# Shaping a nanobody against an RNA methyltransferase

How does a binder cover nonpolar side chains when charged ones sit right beside them? That was the problem posed by a largely helical site on ribosomal RNA large subunit methyltransferase E from Acidiphilium cryptum, where leucines lay among glutamates and aspartates. Burying leucine is usually favorable, whereas burying an unpaired charge is costly.

Nothing was tested at the bench: all structures and binding outcomes were computed.

The target sequence: MTEETIGSRRRAAVRLKAARKHKPSSQKWLLRQLNDPYVAAAKERGFRSRAAFKLIELDEKFGLIGKGARVVDLGAAPGGWTQVALERGASRVVGIDLLDIDPIAGATLIKGDFQDESMETALAEILGGPADVVMSDMAPNTTGHTATDHLRIMGLAELALDFAFKHLAPGGAFVTKLFQGGAQGDMLNLLKRRFAQVRHAKPEASRKDSRELYLVATGYRPDAS

The starting nanobody: EVQLVESGGGLVQPGGSLTLSCAASGFTFRLNIMAWYRQAPGKKRELVAGINISGGTHYMDSVKGRFTISRDNAKNSVYLQMNSLRAEDTAVYYCAALNLLSPEGVYWGQGTLVTVSS

Predicted structure:
Amino acid sequence: MTEETIGSRRRAAVRLKAARKHKPSSQKWLLRQLNDPYVAAAKERGFRSRAAFKLIELDEKFGLIGKGARVVDLGAAPGGWTQVALERGASRVVGIDLLDIDPIAGATLIKGDFQDESMETALAEILGGPADVVMSDMAPNTTGHTATDHLRIMGLAELALDFAFKHLAPGGAFVTKLFQGGAQGDMLNLLKRRFAQVRHAKPEASRKDSRELYLVATGYRPDAS
Amino acid sequence: EVQLVESGGGLVQPGGSLTLSCAASGFTFRLNIMAWYRQAPGKKRELVAGINISGGTHYMDSVKGRFTISRDNAKNSVYLQMNSLRAEDTAVYYCAALNLLSPEGVYWGQGTLVTVSS
Repeated sequence: MTEETIGSRRRAAVRLKAARKHKPSSQKWLLRQLNDPYVAAAKERGFRSRAAFKLIELDEKFGLIGKGARVVDLGAAPGGWTQVALERGASRVVGIDLLDIDPIAGATLIKGDFQDESMETALAEILGGPADVVMSDMAPNTTGHTATDHLRIMGLAELALDFAFKHLAPGGAFVTKLFQGGAQGDMLNLLKRRFAQVRHAKPEASRKDSRELYLVATGYRPDAS
Repeated sequence: EVQLVESGGGLVQPGGSLTLSCAASGFTFRLNIMAWYRQAPGKKRELVAGINISGGTHYMDSVKGRFTISRDNAKNSVYLQMNSLRAEDTAVYYCAALNLLSPEGVYWGQGTLVTVSS
């Protein structure tokens, strides 16, 4: 399933037809999207985003999503990770994002602010039982202030972890996006106390120029505080 | 409406101590990173200390070992204990809540002035 040929597949470069009309930063971003082999592969496979291949790789490596799993997808838009969870046979997938998400058959997707305590209650109620997987690919927009952005990146991971500590089943898994150079001391120690294994991974589907990596924690222990 | 109200600023001699407090309302306090920023005249606003959702702390290098940030989720309050104050710590100090998902990014208090002078 990893599709090693996807990441190494060479594709013809796409040129922007209206390059004169776009701002330089918008042009650069658009060219990256058009020339990315994972974006092309996602389109071919019917995934809503290239992020789907990141989760496929993580699941193949760590065995995260089993048949019948209850899965929570934090920051779910546009729905790529939700699609993967359903393909793996999850019995219930519940997702949340500030952005609207086109419906996905077999999942419940909420538009809402996950920093609102009422959303925690709503997600748990819809899920209908403890989660087997809590997963997050959330990233904030950068402010350009390095120290502030570092705190915000860490804060999203911790927000997701706060939910996981309250709602994961024993033996459950937590997956979150991080960036290299972040989340070292306190968060890693907290994870190691509450989970049997904590691993880092950088999927091949991650962009080469990205500092992103993923923390994957498995074997949740609810009372090991 | 989000409100962050700072208190505890004032004039203090070098080597002295102050405790800043910030009372928060209008949002889910326990699910937000809280931080103190400061801005001295002619300088950019800078992050002094942050405290995350799990209680972990972060400090700028020049205040490590002298300043301590803490939070009380039951009182929706965040504190900055400032010890061994120096003249270069003189600034307006701002309580902040870091909005993690919104493009606005940060909610700000009004600021409280700390002056370290003989």

Numbering ran sequentially along each chain rather than by an antibody scheme. Each design was built from, and compared with, the best design so far.

## CDR1, CDR2 and the acidic side chains

The first design combined N32Y in CDR1 with G56K in CDR2, and it was expected to be a stronger binder. Asn32 had hydrogen-bonded to the target's Gln115, whereas tyrosine lay against it. Gly56 had lacked a steady partner, but lysine formed a salt bridge with the target's Asp186. Either mutation could have outweighed a lost backbone hydrogen bond from binder Ile53 to target Glu158, and both were kept.

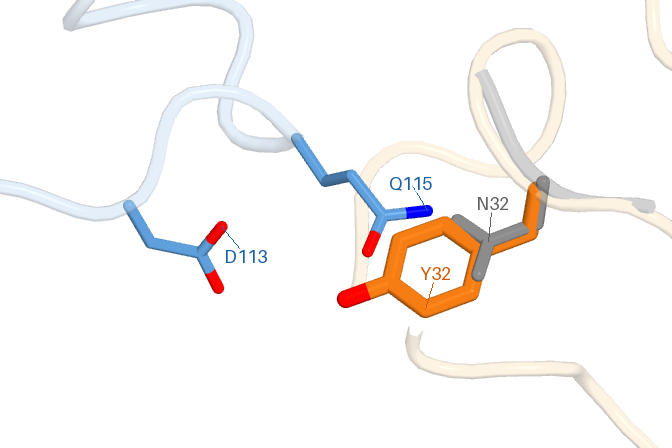
N32Y beside target Asp113 and Gln115, with the old side chain gray, the new one orange and the target's residues blue. Dashes in these pictures mark polar contacts in a single prediction; the description keeps to bonds found in a majority of the models.

N52L, in CDR2, gave what was expected to be a slightly stronger binder. Leucine gave up asparagine's hydrogen bond to target Glu158 but stayed against that residue and reached Met154. Meanwhile, the backbones of binder Ile53 and Ser54 gained hydrogen bonds to Glu158. The benefit plausibly came from adding nonpolar contact while the glutamate still had partners. This mutation was carried forward too.

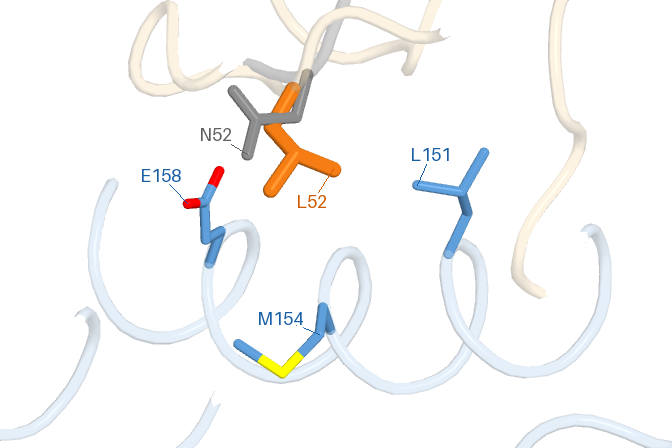
N52L with target Leu151, Met154 and Glu158.

With L31F in CDR1, predicted binding stayed about the same. Phenylalanine preserved leucine's contacts with target Gln115 and Leu159 and added Asp116 and Glu117, but binder Lys56 lost its salt bridge to Asp186. Leu31 stayed.

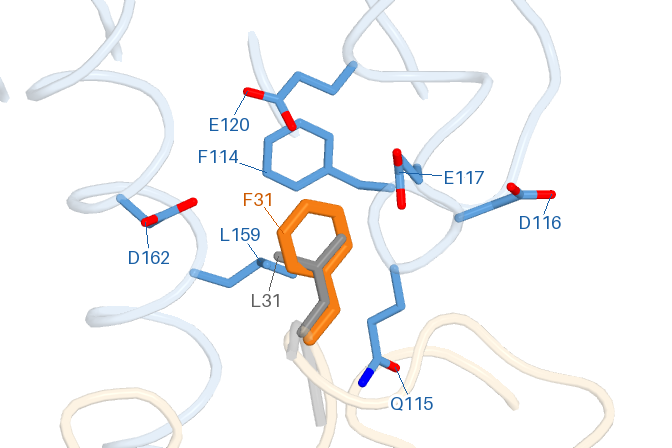
L31F among target Gln115, Asp116, Glu117 and Leu159.

Pairing L31F with I53L in CDR2 was also expected to make little difference. Leu53 met target Glu158 and Leu159 just as isoleucine had. Phe31 again spread further, while binder Thr28 lost its hydrogen bond to target Glu117 and binder Arg30 its salt bridge to Glu120. The pair was set aside.

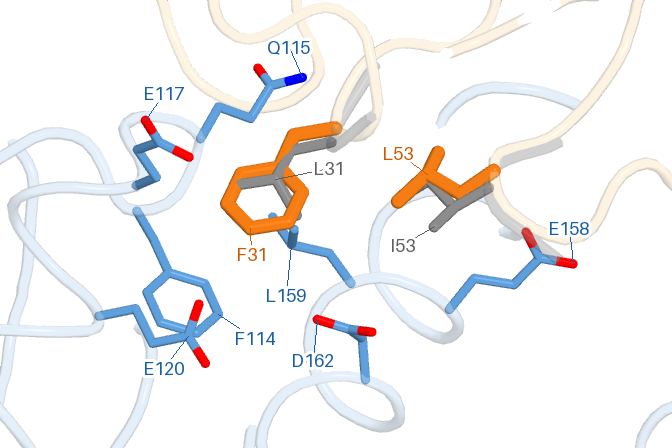
L31F and I53L with target Gln115, Glu117, Glu158 and Leu159.

## CDR3 and CDR1 around the target's Gln115 and Arg152

A design carrying L31F and the CDR3 mutation S102G was expected to bind about as well as the best design so far. Ser102's backbone had hydrogen-bonded to target Arg152, which glycine only grazed. Phe31 made its wider contacts, and binder Lys56 switched its salt bridge from target Asp186 to Glu158. These changes may have balanced out, and neither mutation was kept.

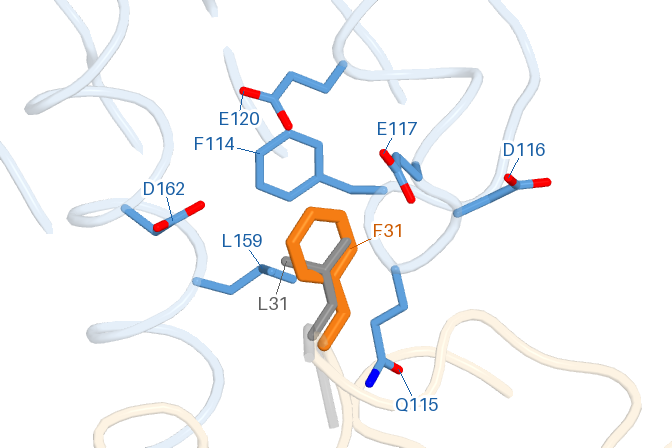
L31F near target Gln115, Asp116, Glu117 and Leu159.

L100F, in CDR3, left expected binding essentially unchanged. Leu100 already rested against target Gln115, Arg152, Gly155 and Leu156. Phenylalanine added Leu159 and a backbone hydrogen bond to Arg152, but leucine apparently filled the space well enough, and it remained.

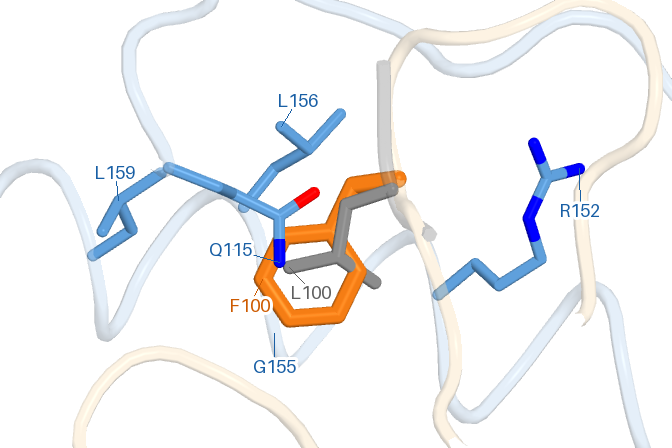
L100F amid target Gln115, Arg152, Gly155, Leu156 and Leu159.

Next came T28Y with R30K, both in CDR1, a design expected to be a slightly weaker binder. Tyrosine still touched target Glu117 but lacked threonine's hydrogen bond to its backbone. Arg30 had formed salt bridges with target Glu117, Glu120 and Asp162; lysine lost these while remaining near the target's positive Lys166. Arginine's broad charged group may suit this acidic cluster better, though the two mutations were never separated. Both were dropped.

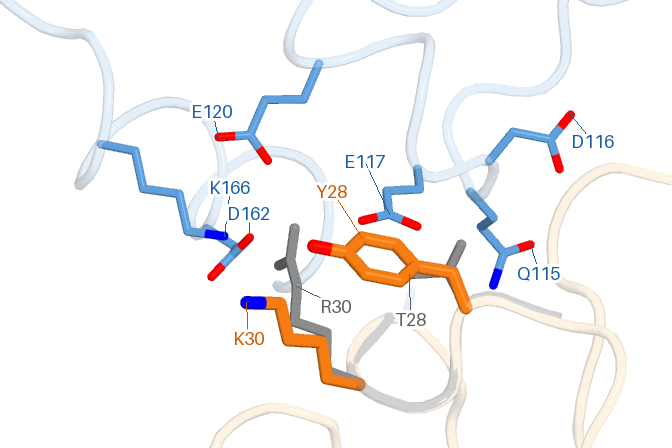
T28Y and R30K with target Glu117, Glu120, Asp162 and Lys166.

When I33V in CDR1 accompanied L100F, the prediction was for much the same binding. Ile33 had pressed against target Leu151 and Gly155, which the shorter valine scarcely reached, while Phe100 again extended to Leu159. The best design so far stood.

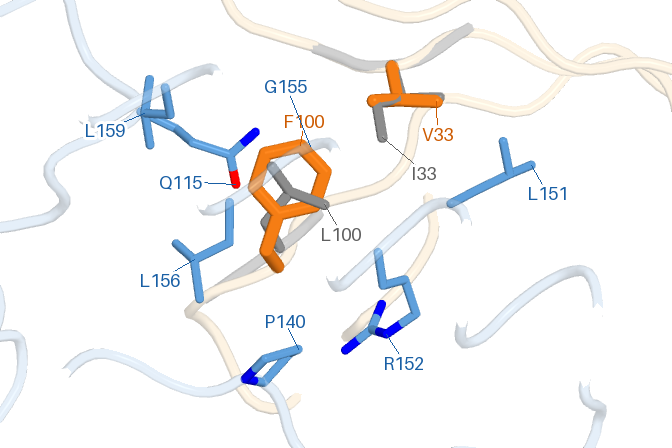
I33V and L100F with target Leu151, Arg152, Gly155 and Leu159.

G105P, in CDR3, was expected to be neither a stronger nor a weaker binder. Glycine had only brushed target Arg152, and proline settled against Thr143 instead. The position seemed peripheral, and glycine was retained.

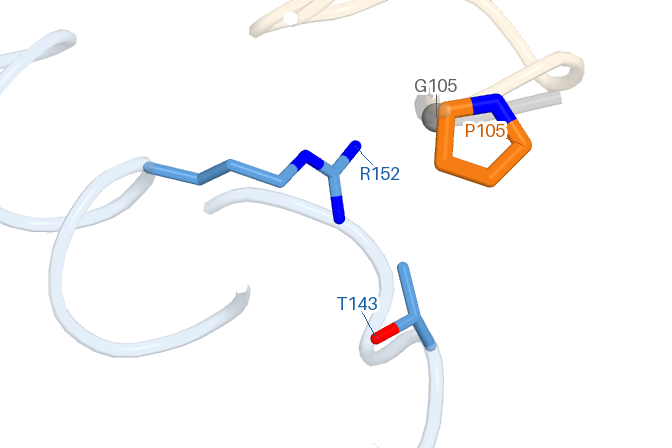
G105P beside target Thr143 and Arg152.

## The target's Leu98 and the loop around Phe114

Shortening a CDR3 side chain through L101V hardly moved predicted binding. Leu101 had contacted the target's Leu98, Asp113, Phe114 and Leu156, and valine held on to Leu98 alone. Nearby, binder Asn99 gained a hydrogen bond to target Asp113. A smaller nonpolar residue appeared tolerable, but it was not adopted.

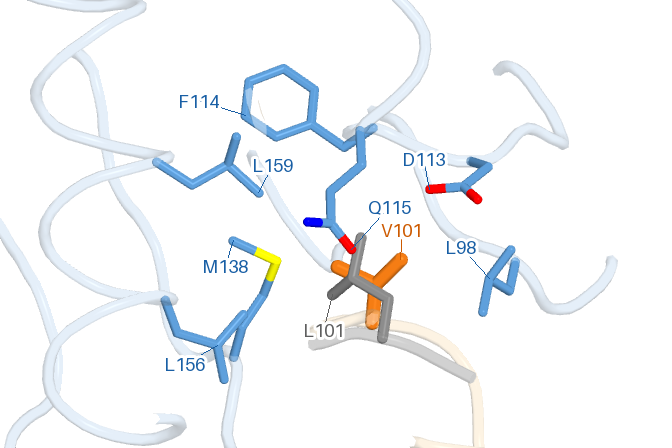
L101V with target Leu98, Asp113, Phe114 and Leu156.

The design with L31R and L100Q was expected to be a weaker binder. Arg31 formed a salt bridge with target Glu120 as binder Arg30 lost its own, and it sat near the like charge of target Lys166. Gln100 hydrogen-bonded to target Gln115, but it lost leucine's contact with Arg152 and put a polar side chain against Gly155 and Leu156. Neither mutation went forward.

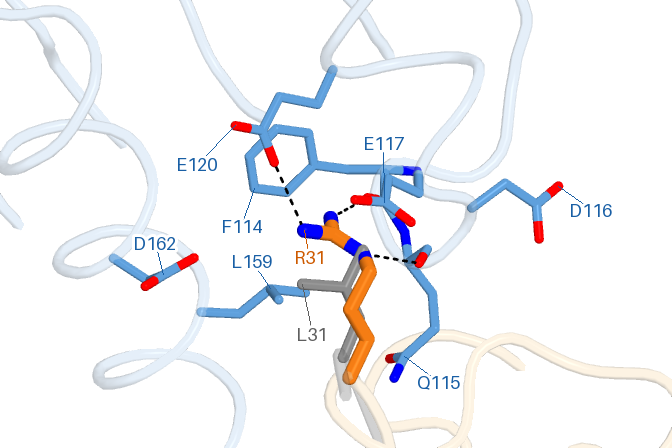
L31R with target Phe114, Gln115, Glu117 and Glu120.

L31R alone was expected to bind about as strongly as the best design so far. Unlike leucine, its side chain hydrogen-bonded to the backbone of target Phe114 and Gln115, and it again took over Glu120 from binder Arg30. The previous decline therefore pointed to L100Q, alone or in combination, probably because a polar amide suited that nonpolar surface poorly. Leu31 was retained.

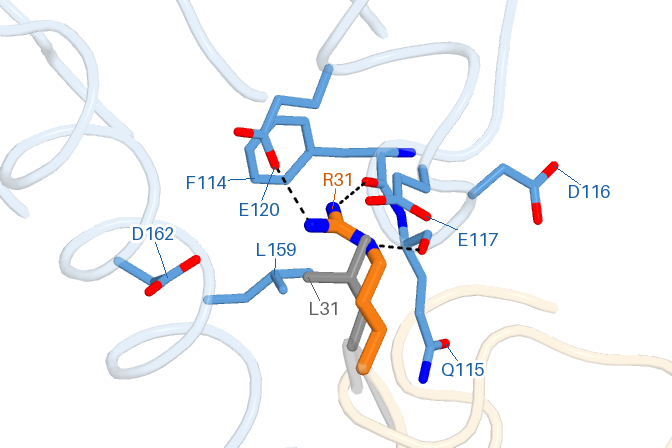
L31R near target Phe114, Gln115, Glu120 and Leu159.

L101D produced what was expected to be a weaker binder. Aspartate found a salt bridge with target Arg9, but it gave up leucine's contacts with Phe114 and Leu156 and brought negative charge close to Asp113. Valine had shed those contacts without penalty, so repulsion or the cost of burying a charge seemed the likelier cause. The mutation was discarded.

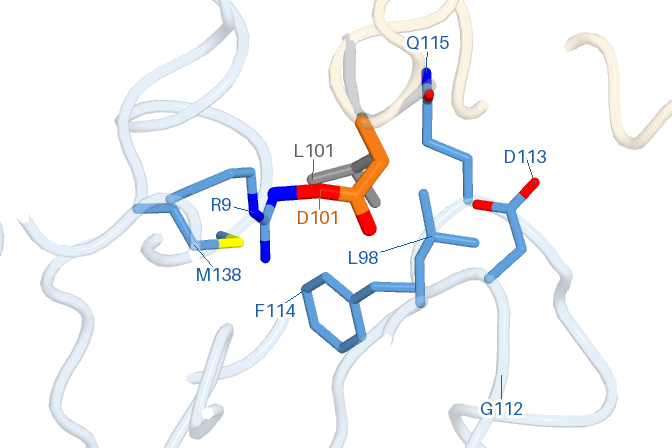
L101D among target Arg9, Leu98, Asp113 and Phe114.

## The target helix from Leu151 to Leu159, and its surroundings

Together, I33V and I53L were expected to make a stronger binder. Val33 drew back from target Leu151 and Gly155, while Leu53 kept isoleucine's backbone hydrogen bond to Glu158 and its contacts with Glu158 and Leu159. These contacts did not explain the gain. Each mutation had appeared earlier in a neutral pair, but neither was tried alone, so neither could take the credit. Both were kept.

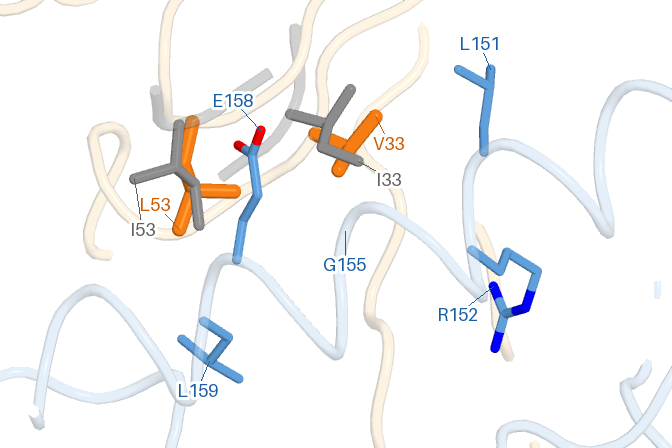
I33V and I53L with target Leu151, Gly155, Glu158 and Leu159.

Y32W in CDR1 with G105A in CDR3 brought no appreciable change in expected binding. Tryptophan lay against target Gln115 as tyrosine had, and alanine met Arg152 more fully than glycine, while the binder's Leu98 lost a backbone hydrogen bond to Gln115. The pair was not retained.

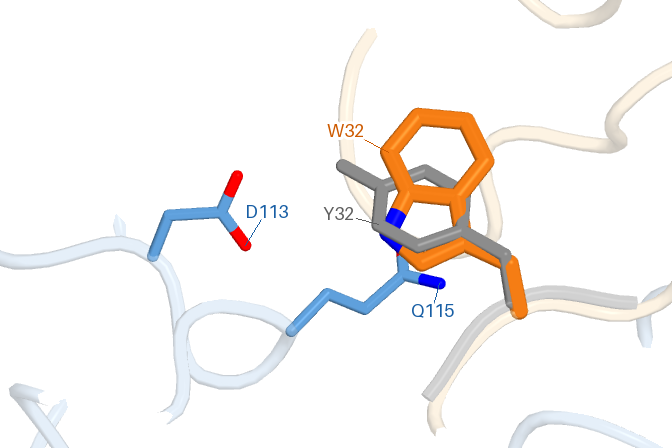
Y32W beside target Asp113 and Gln115.

## The whole interface

The best design overall carried N32Y, I33V, N52L, I53L and G56K. It was expected to be a far stronger binder than the starting nanobody, and its interface was modelled with confidence.

Its sequence: EVQLVESGGGLVQPGGSLTLSCAASGFTFRLYVMAWYRQAPGKKRELVAGILLSGKTHYMDSVKGRFTISRDNAKNSVYLQMNSLRAEDTAVYYCAALNLLSPEGVYWGQGTLVTVSS

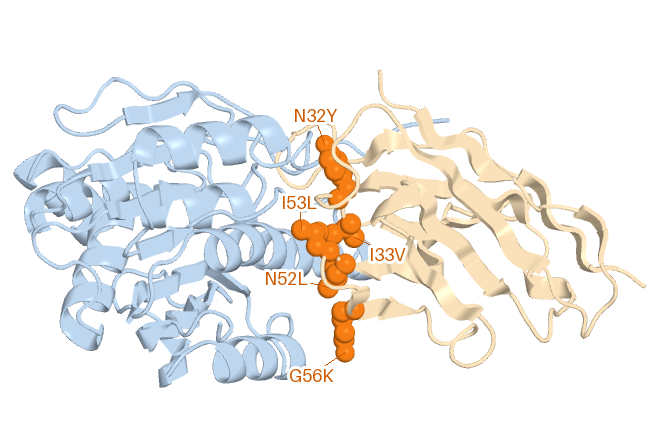
The final complex, with the target pale blue, the binder pale orange and side chains that differ from the start as orange spheres.

What, then, did this target want? The predictions favored a nonpolar center, with binder Leu31, Leu100 and Leu101 covering the region around target Phe114, Leu156 and Leu159, and backbone hydrogen bonds securing target Gln115, Arg152 and Glu158. Along the helix, they slightly preferred leucine at binder position 52 and favored Val33 together with Leu53. Toward the edges, they favored keeping binder Thr28 and Arg30 by the acidic cluster, and an aromatic residue at 32 combined with Lys56 facing target Asp186.

Extra bulk at binder positions 31, 100 and 105, or a larger ring at 32, offered no evident predicted gain. The changes to avoid were a negative charge at 101, probably a polar side chain at 100 and, more mildly, replacing Thr28 and Arg30 together with tyrosine and lysine.